Client: The target is 50S ribosomal protein L14e, part of the large ribosomal subunit, and the binder is a nanobody.

Target sequence: MPAFSVGRICVKKRGREKGLRCVIVDEIDENYVLVTGPKKLSGVRRRRVNVDHLAPTEKAVRIRRGASDQDVLAALTRANLTSFLSGLPETPKSQEGEVPGNPSK

Starting nanobody: QVQLQESGGGLVQAGGSLRLSCAASGYISRIYAMGWYRQAPGKEREFVAAINIGGITNYADSVKGRFTISRDNAKNTVYLQMNSLKPEDTAVYYCAATTVSRTIFDYWGQGTQVTVSS

Where is the site?

Consultant: It takes in the target's strand around Leu20 and Arg21, a helical turn around Leu41, and the helix and loop from Ser83 to Pro92. Numbering runs sequentially along each chain, without an antibody scheme. All structures and effects on binding here are computed, not measured. Each variant is compared with the best design so far, the reference.

Client: Binder Asn58 in CDR2 rests on target Leu88. In CDR3, Ser101 grazes target Arg21 and Phe105 lies against target Pro89. Asn58→Lys + Ser101→Phe + Phe105→Tyr would impair recognition. True?

Consultant: Not true; predicted recognition improves, and this becomes the reference. Lys58 runs along target residues 88–91, hydrogen-bonding to Thr91 and the Pro89 backbone. Phe101 meets target Thr57, while Tyr105 keeps target Pro89 and bonds to the Gly87 backbone. The added hydrogen bonds may help, but no single replacement can take the credit.

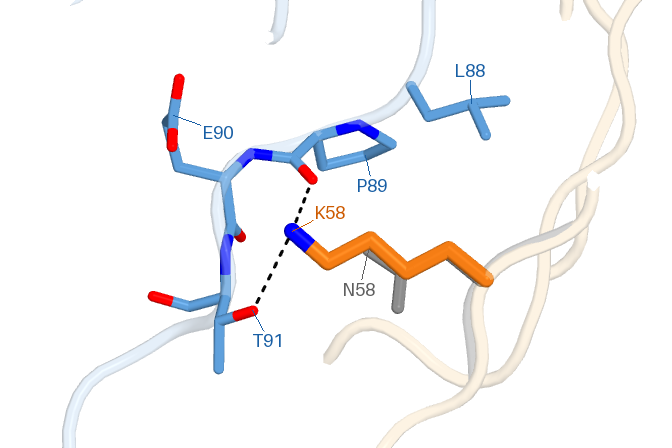
Asn58→Lys beside target Leu88 to Thr91, with the old side chain gray, the new one orange and target residues blue. Throughout, dashed lines are the polar contacts of just the one model drawn; the discussion ignores those that don't recur across predictions.

Client: Binder Gly54 in CDR2 brushes target Leu20 and Ser42. Tighter or looser binding after Gly54→Arg?

Consultant: Far looser, by prediction, with no reliable placement on the target. Arginine may be too bulky here, or the loop may need glycine's flexibility.

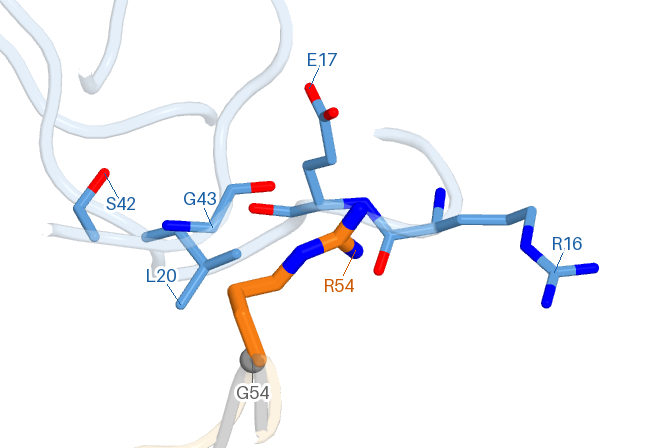
Gly54→Arg, laid onto the reference pose, near target Arg16, Leu20 and Ser42.

Client: Binder Tyr32 in CDR1 contacts target Leu20, Arg21, Ser86 and Gly87, and hydrogen-bonds to the Arg21 and Leu85 backbones. In CDR2, Ile51 grazes target Leu88 and Ile53 covers target Gly19 and Leu20. Does binding get worse or better with Tyr32→Lys + Ile51→Leu + Ile53→Val?

Consultant: Worse, the prediction says, and the pose is uncertain. Losing the tyrosine's contacts could matter, but the three effects can't be separated.

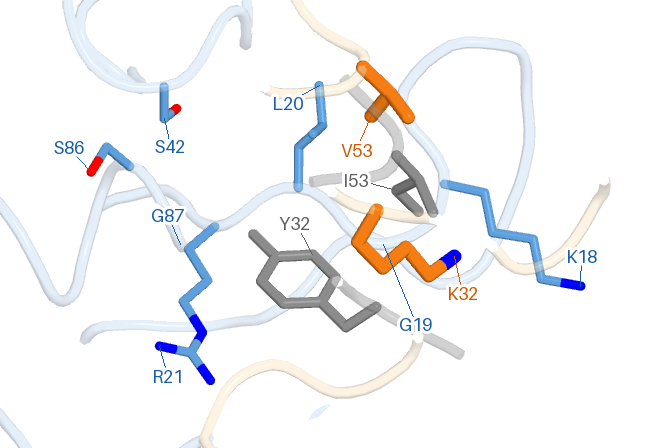
Tyr32→Lys + Ile53→Val near target Gly19, Leu20, Arg21 and Gly87.

Client: Is binding lost with Tyr32→Leu alone, replacing that same ring and its bonds to the target backbone?

Consultant: Yes, predicted binding declines. The nanobody shifts, Leu32 contacts only target Gly19, and binder Asn52 loses its hydrogen bond to target Ser42. In this setting, leucine apparently can't stand in for tyrosine.

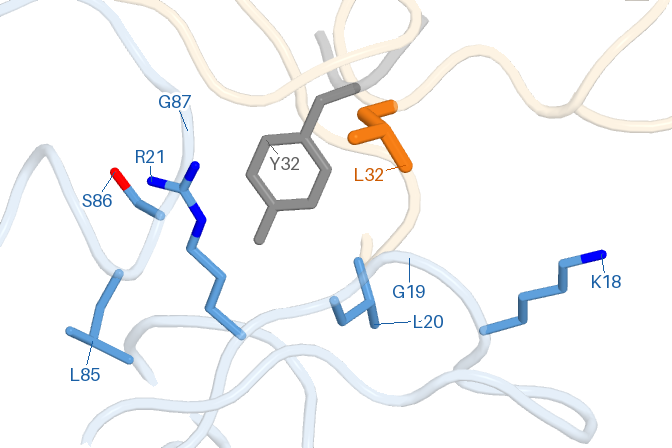
Tyr32→Leu near target Gly19, Leu20, Arg21 and Leu85.

Client: Binder Ile53 sits against target Gly19 and Leu20. Ile53→Arg would impair recognition. True?

Consultant: True, predicted recognition is badly impaired, and no dependable pose emerges. A long, charged side chain may fit poorly with the surrounding loops as they stand.

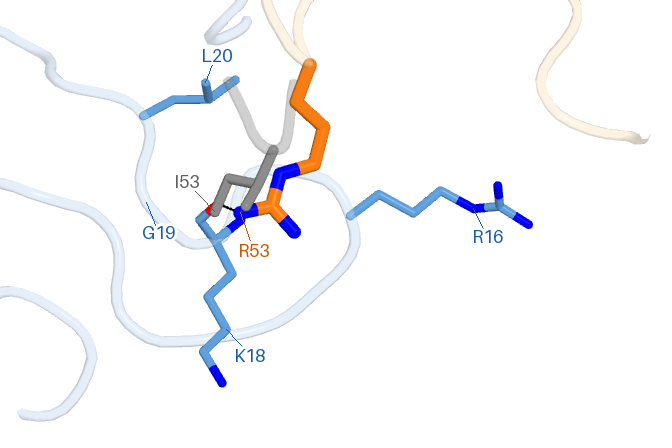
Ile53→Arg near target Arg16, Lys18, Gly19 and Leu20.

Client: Binder Thr103 in CDR3 leans on target Ser83. Tighter or looser after Thr103→Ser?

Consultant: Looser, as modelled. Ser103 only skims target Phe84, and binder Lys58 loses its packing against target Thr91. Threonine's methyl group probably helps seat this edge.

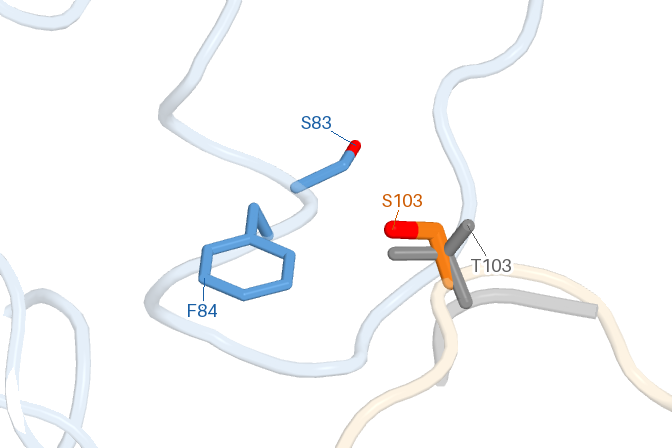
Thr103→Ser beside target Ser83 and Phe84.

Client: Binder Lys58 follows target Leu88 to Thr91, bonding to Pro89 and Thr91. Does binding get worse or better with Lys58→Arg?

Consultant: It is expected to get worse, with no trustworthy pose. The charge is unchanged, so arginine's broad, flat tip may be the difficulty.

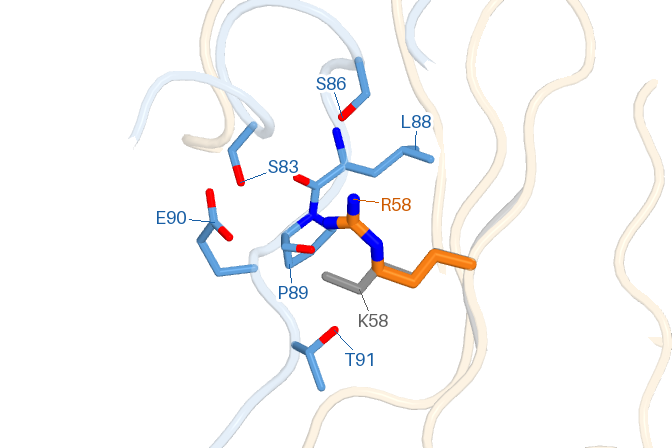
Lys58→Arg, laid onto the reference pose, near target Leu88 to Thr91.

Client: Binder Tyr32 bridges the target's strand and loop, Lys58 lines that loop, and Arg102 in CDR3 grazes target Arg21. Is binding lost with Tyr32→Asn + Lys58→Asn + Arg102→Gly?

Consultant: Yes, computed binding declines. In a shifted pose, the Gly102 backbone bonds to target Arg21, but both asparagines make only faint contact and binder Tyr105 loses its bond to target Gly87. Those losses seem to outweigh the gain.

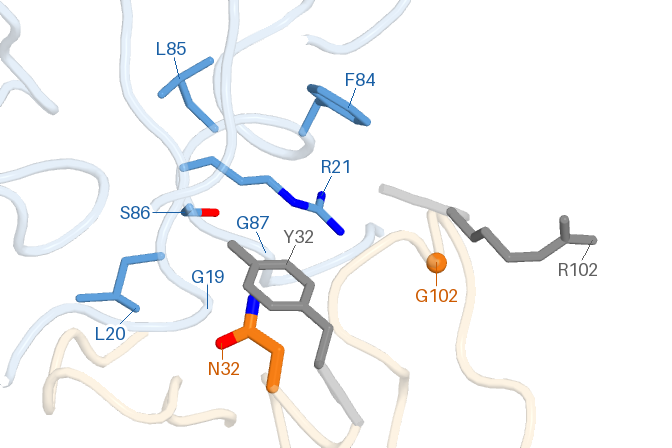
Tyr32→Asn + Arg102→Gly near target Leu20, Arg21 and Gly87.

Client: The reference still has Tyr32 across the target's strand and loop, Ile53 on target Gly19 and Leu20, and Arg102 near target Arg21. Tyr32→Leu + Ile53→Arg + Arg102→Gly would impair recognition. True?

Consultant: Not true; predicted recognition improves greatly, making this the new reference. The pose shifts, and Leu32 nestles against target Leu20, Arg21 and Gly87. Arg53 keeps target Gly19 and Leu20 and bonds to the Lys18 backbone, while the Gly102 backbone bonds to target Arg21. Leu32 and Arg53 each hurt alone, so the replacements appear to cooperate. Perhaps removing a bulky positive side chain near target Arg21 allows a pose that suits both.

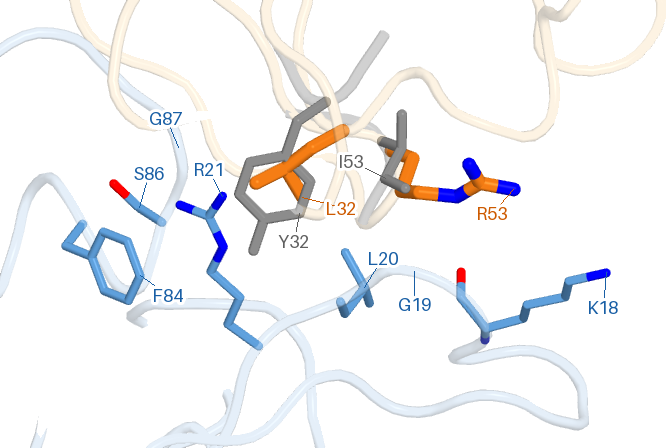
Tyr32→Leu + Ile53→Arg near target Lys18 to Arg21 and Gly87.

Client: Binder Ile56 in CDR2 fits against target Lys40 to Gly43 and Leu88. Tighter or looser after Ile56→Tyr?

Consultant: Much looser, in the prediction. Tyr56 meets target Leu41, Ser86 and Leu88, but the nanobody moves, its Leu32 loses its packing, and its Arg30 nears the like-charged target Lys18. The ring is probably too large for this spot.

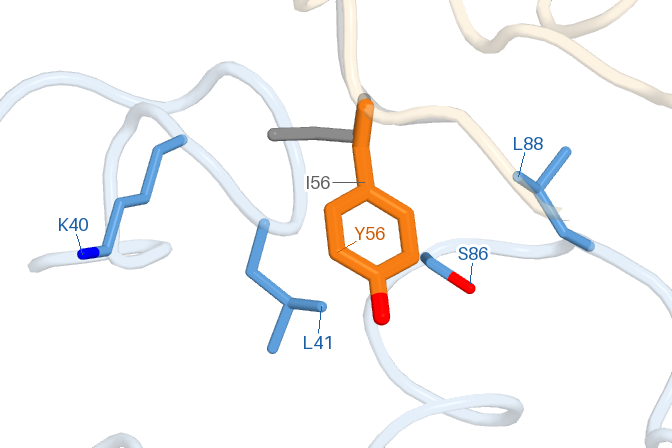
Ile56→Tyr near target Lys40, Leu41, Ser86 and Leu88, with the old binder laid onto the new pose.

Client: Binder Val100 in CDR3 touches target Gly19, and its backbone bonds to target Arg21. Does binding get worse or better with Val100→Gly?

Consultant: Much worse, as computed. The backbone bond survives, but the pose changes, with binder Leu32 leaving target Leu20 and binder Arg53 leaving target Gly19. Valine likely braces the loop in a way flexible glycine cannot.

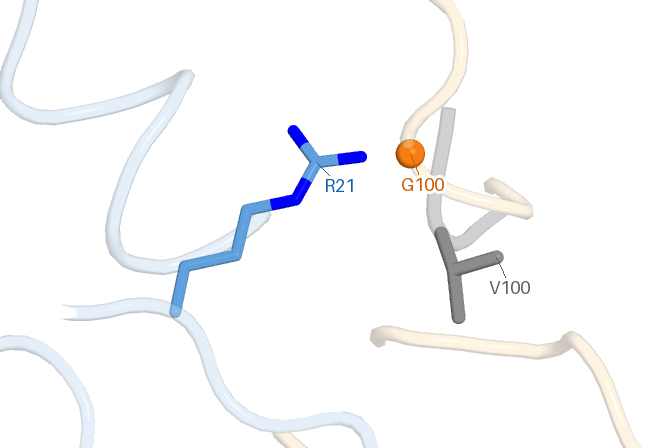
Val100→Gly beside target Arg21, with the old binder laid onto the new pose.

Client: Binder Arg53 engages target Lys18 to Leu20, Lys58 holds target Leu88 and Pro89, and Thr98 in CDR3 just reaches target Gly87. Is binding lost with Arg53→Lys + Lys58→Asn + Thr98→Ala?

Consultant: Yes, predicted binding falls sharply. Lys53 keeps its hydrogen bond but loses target Gly19, Asn58 keeps the contacts and adds a bond to target Thr91, and Ala98 has no stable partner. The pose shifts, and binder Asn52 and Thr99 lose bonds to target Ser42 and Arg21 respectively, so the damage may be largely indirect.

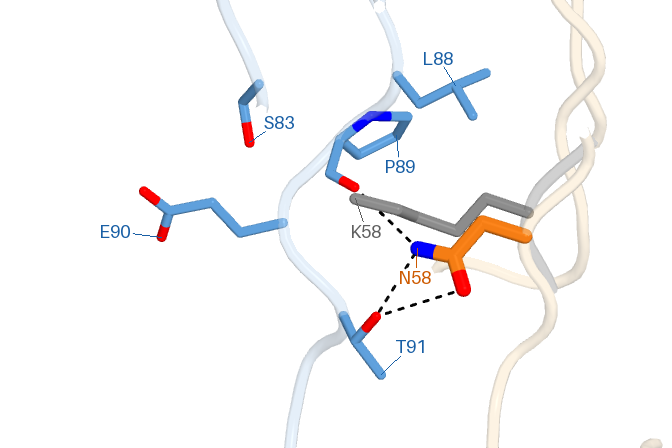
Lys58→Asn near target Ser83 and Leu88 to Thr91.

Client: Binder Phe101 now lies on target Val11 and Ala55. Phe101→Asp would impair recognition. True?

Consultant: True, modelled recognition is impaired. Asp101 merely grazes target Arg21, which loses its packing with binder Leu32 and its bond to binder Thr99. A small, charged side chain is presumably a poor match for the nonpolar patch the ring covers.

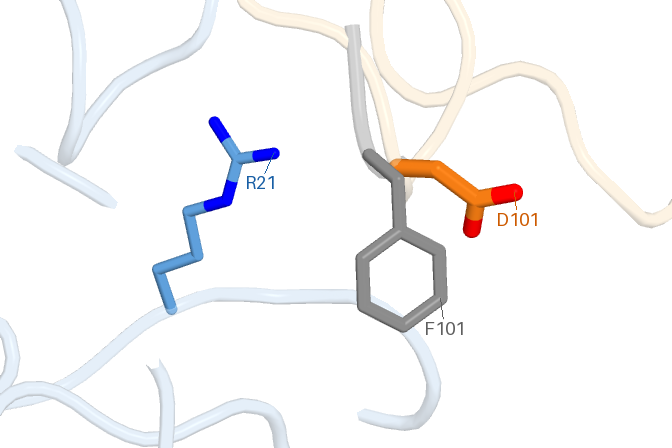
Phe101→Asp near target Arg21, with the old binder laid onto the new pose.

Client: Binder Leu32 contacts target Leu20, Arg21 and Gly87. Tighter or looser after Leu32→Tyr?

Consultant: Far looser, by prediction. Tyrosine regains its bonds to the target's Arg21 and Leu85 backbones and touches more residues, so its own contacts don't explain the drop. However, binder Asn52 loses its bond to target Ser42, and binder Val100 leaves target Gly19. The preferred residue at 32 seems to depend on binder positions 53 and 102.

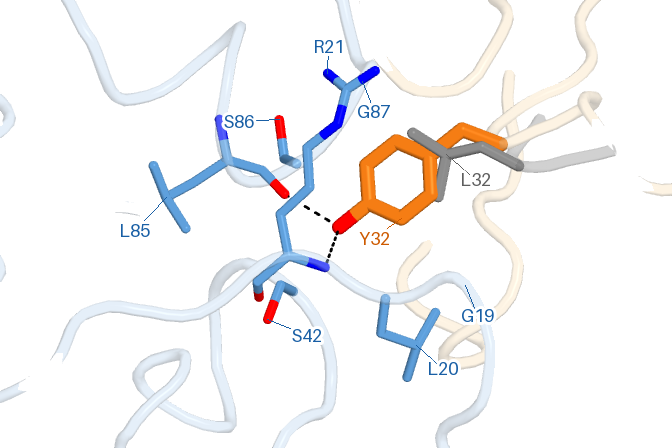
Leu32→Tyr near target Leu20, Arg21 and Leu85 to Gly87.

Client: Binder Leu32 has those same contacts, and the backbones of binder Thr99 and Gly102 bond to target Arg21. Does binding get worse or better with Leu32→Gln + Thr99→Asn + Gly102→Gln?

Consultant: It is expected to get much worse. Gln32 keeps target Arg21 and Gly87 but not Leu20, and neither Asn99 nor Gln102 bonds to target Arg21. A weakened hold on that strand is a plausible cause, though no one replacement can be blamed.

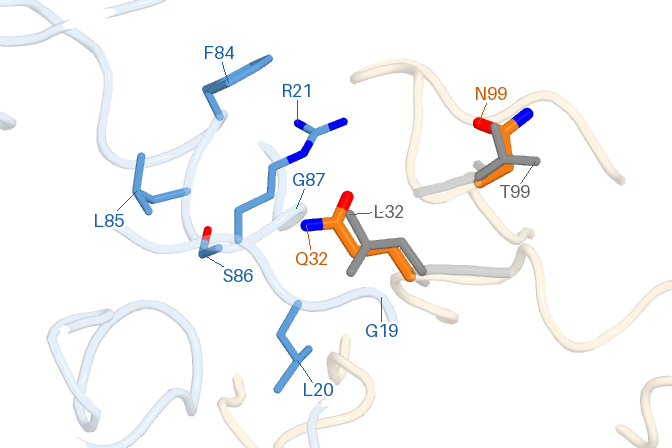
Leu32→Gln + Thr99→Asn near target Leu20, Arg21 and Gly87.

Client: Binder Thr98 makes only glancing contact with target Gly87. Is binding lost with Thr98→Leu?

Consultant: No, predicted binding strengthens, and this becomes the reference. Leu98 settles onto target Gly87, while binder Ala33 gives up its contact there. Glycine leaves its backbone exposed, and the longer nonpolar side chain probably covers it better.

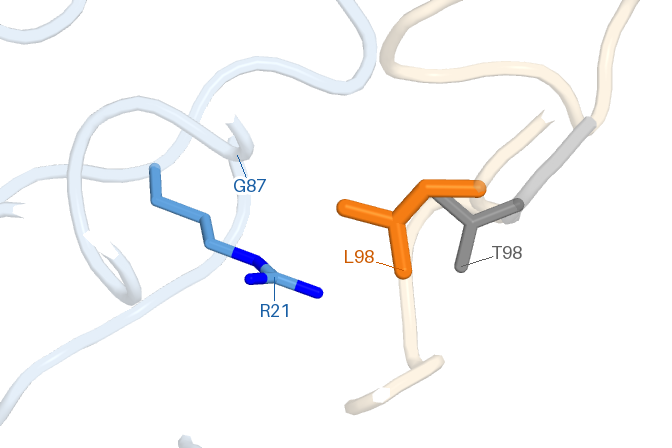
Thr98→Leu near target Arg21 and Gly87.

Client: Binder Leu32 sits on target Leu20, Arg21 and Gly87. In CDR2, Asn52 bonds to the target's Ser42 and Ser86 backbones, and Tyr59 skims target Thr91. Leu32→Gln + Asn52→His + Tyr59→Ser would impair recognition. True?

Consultant: True, predicted recognition suffers severely, with no credible pose to inspect. Histidine may fail to reproduce asparagine's bridge, or glutamine may pack poorly, but neither is tested alone.

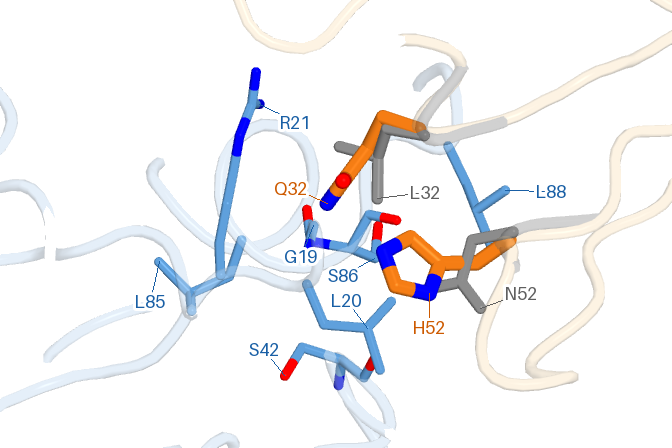
Asn52→His + Leu32→Gln, laid onto the reference pose, near target Leu20, Arg21, Ser42 and Ser86.

Client: Binder Tyr59 only brushes target Thr91. Tighter or looser after Tyr59→Arg?

Consultant: Neither, really, as computed, so the reference stays. Arg59 makes the same faint contact, suggesting a position at the rim of the interface.

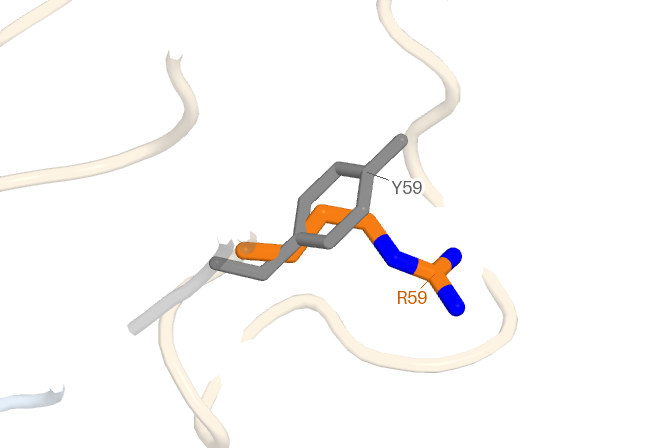
Tyr59→Arg, with no target residue close enough to be drawn.

Client: Which design is best overall?

Consultant: The one carrying Tyr32→Leu + Ile53→Arg + Asn58→Lys + Thr98→Leu + Ser101→Phe + Arg102→Gly + Phe105→Tyr. Its interface is confidently modelled, and its predicted binding is far better than the starting nanobody's.

Final sequence: QVQLQESGGGLVQAGGSLRLSCAASGYISRILAMGWYRQAPGKEREFVAAINRGGITKYADSVKGRFTISRDNAKNTVYLQMNSLKPEDTAVYYCAALTVFGTIYDYWGQGTQVTVSS

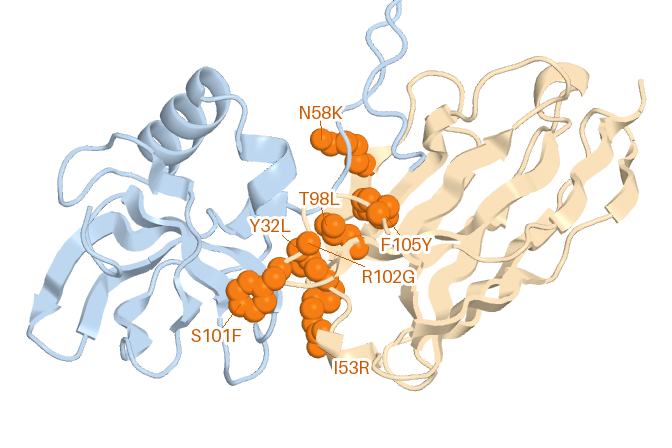
The whole final complex, with the target pale blue, the binder pale orange and side chains that differ from the start as orange spheres.

Client: What does this target want from a binder?

Consultant: The predictions favor hydrogen bonds to exposed target backbone, backed by snug nonpolar packing. Binder Asn52 bridges target Ser42 and Ser86, while binder Arg53, Lys58 and Tyr105 bond to target Lys18, Pro89 and Gly87 respectively. The binder's own backbone at Val100 and Gly102 holds target Arg21.

For packing, they favor aliphatic side chains at binder positions 32, 56, 98 and 100, phenylalanine at 101 over target Val11 and Ala55, and threonine at 103. Binder Leu32, Arg53 and Gly102 are favored as a set, while position 59 tolerates arginine.

They disfavor arginine at binder 54 or 58, tyrosine at 56, aspartate at 101, and trimming Val100 or Thr103. They also warn against introducing Leu32 or Arg53 alone, or restoring Tyr32 once that set is in place, despite its extra contacts.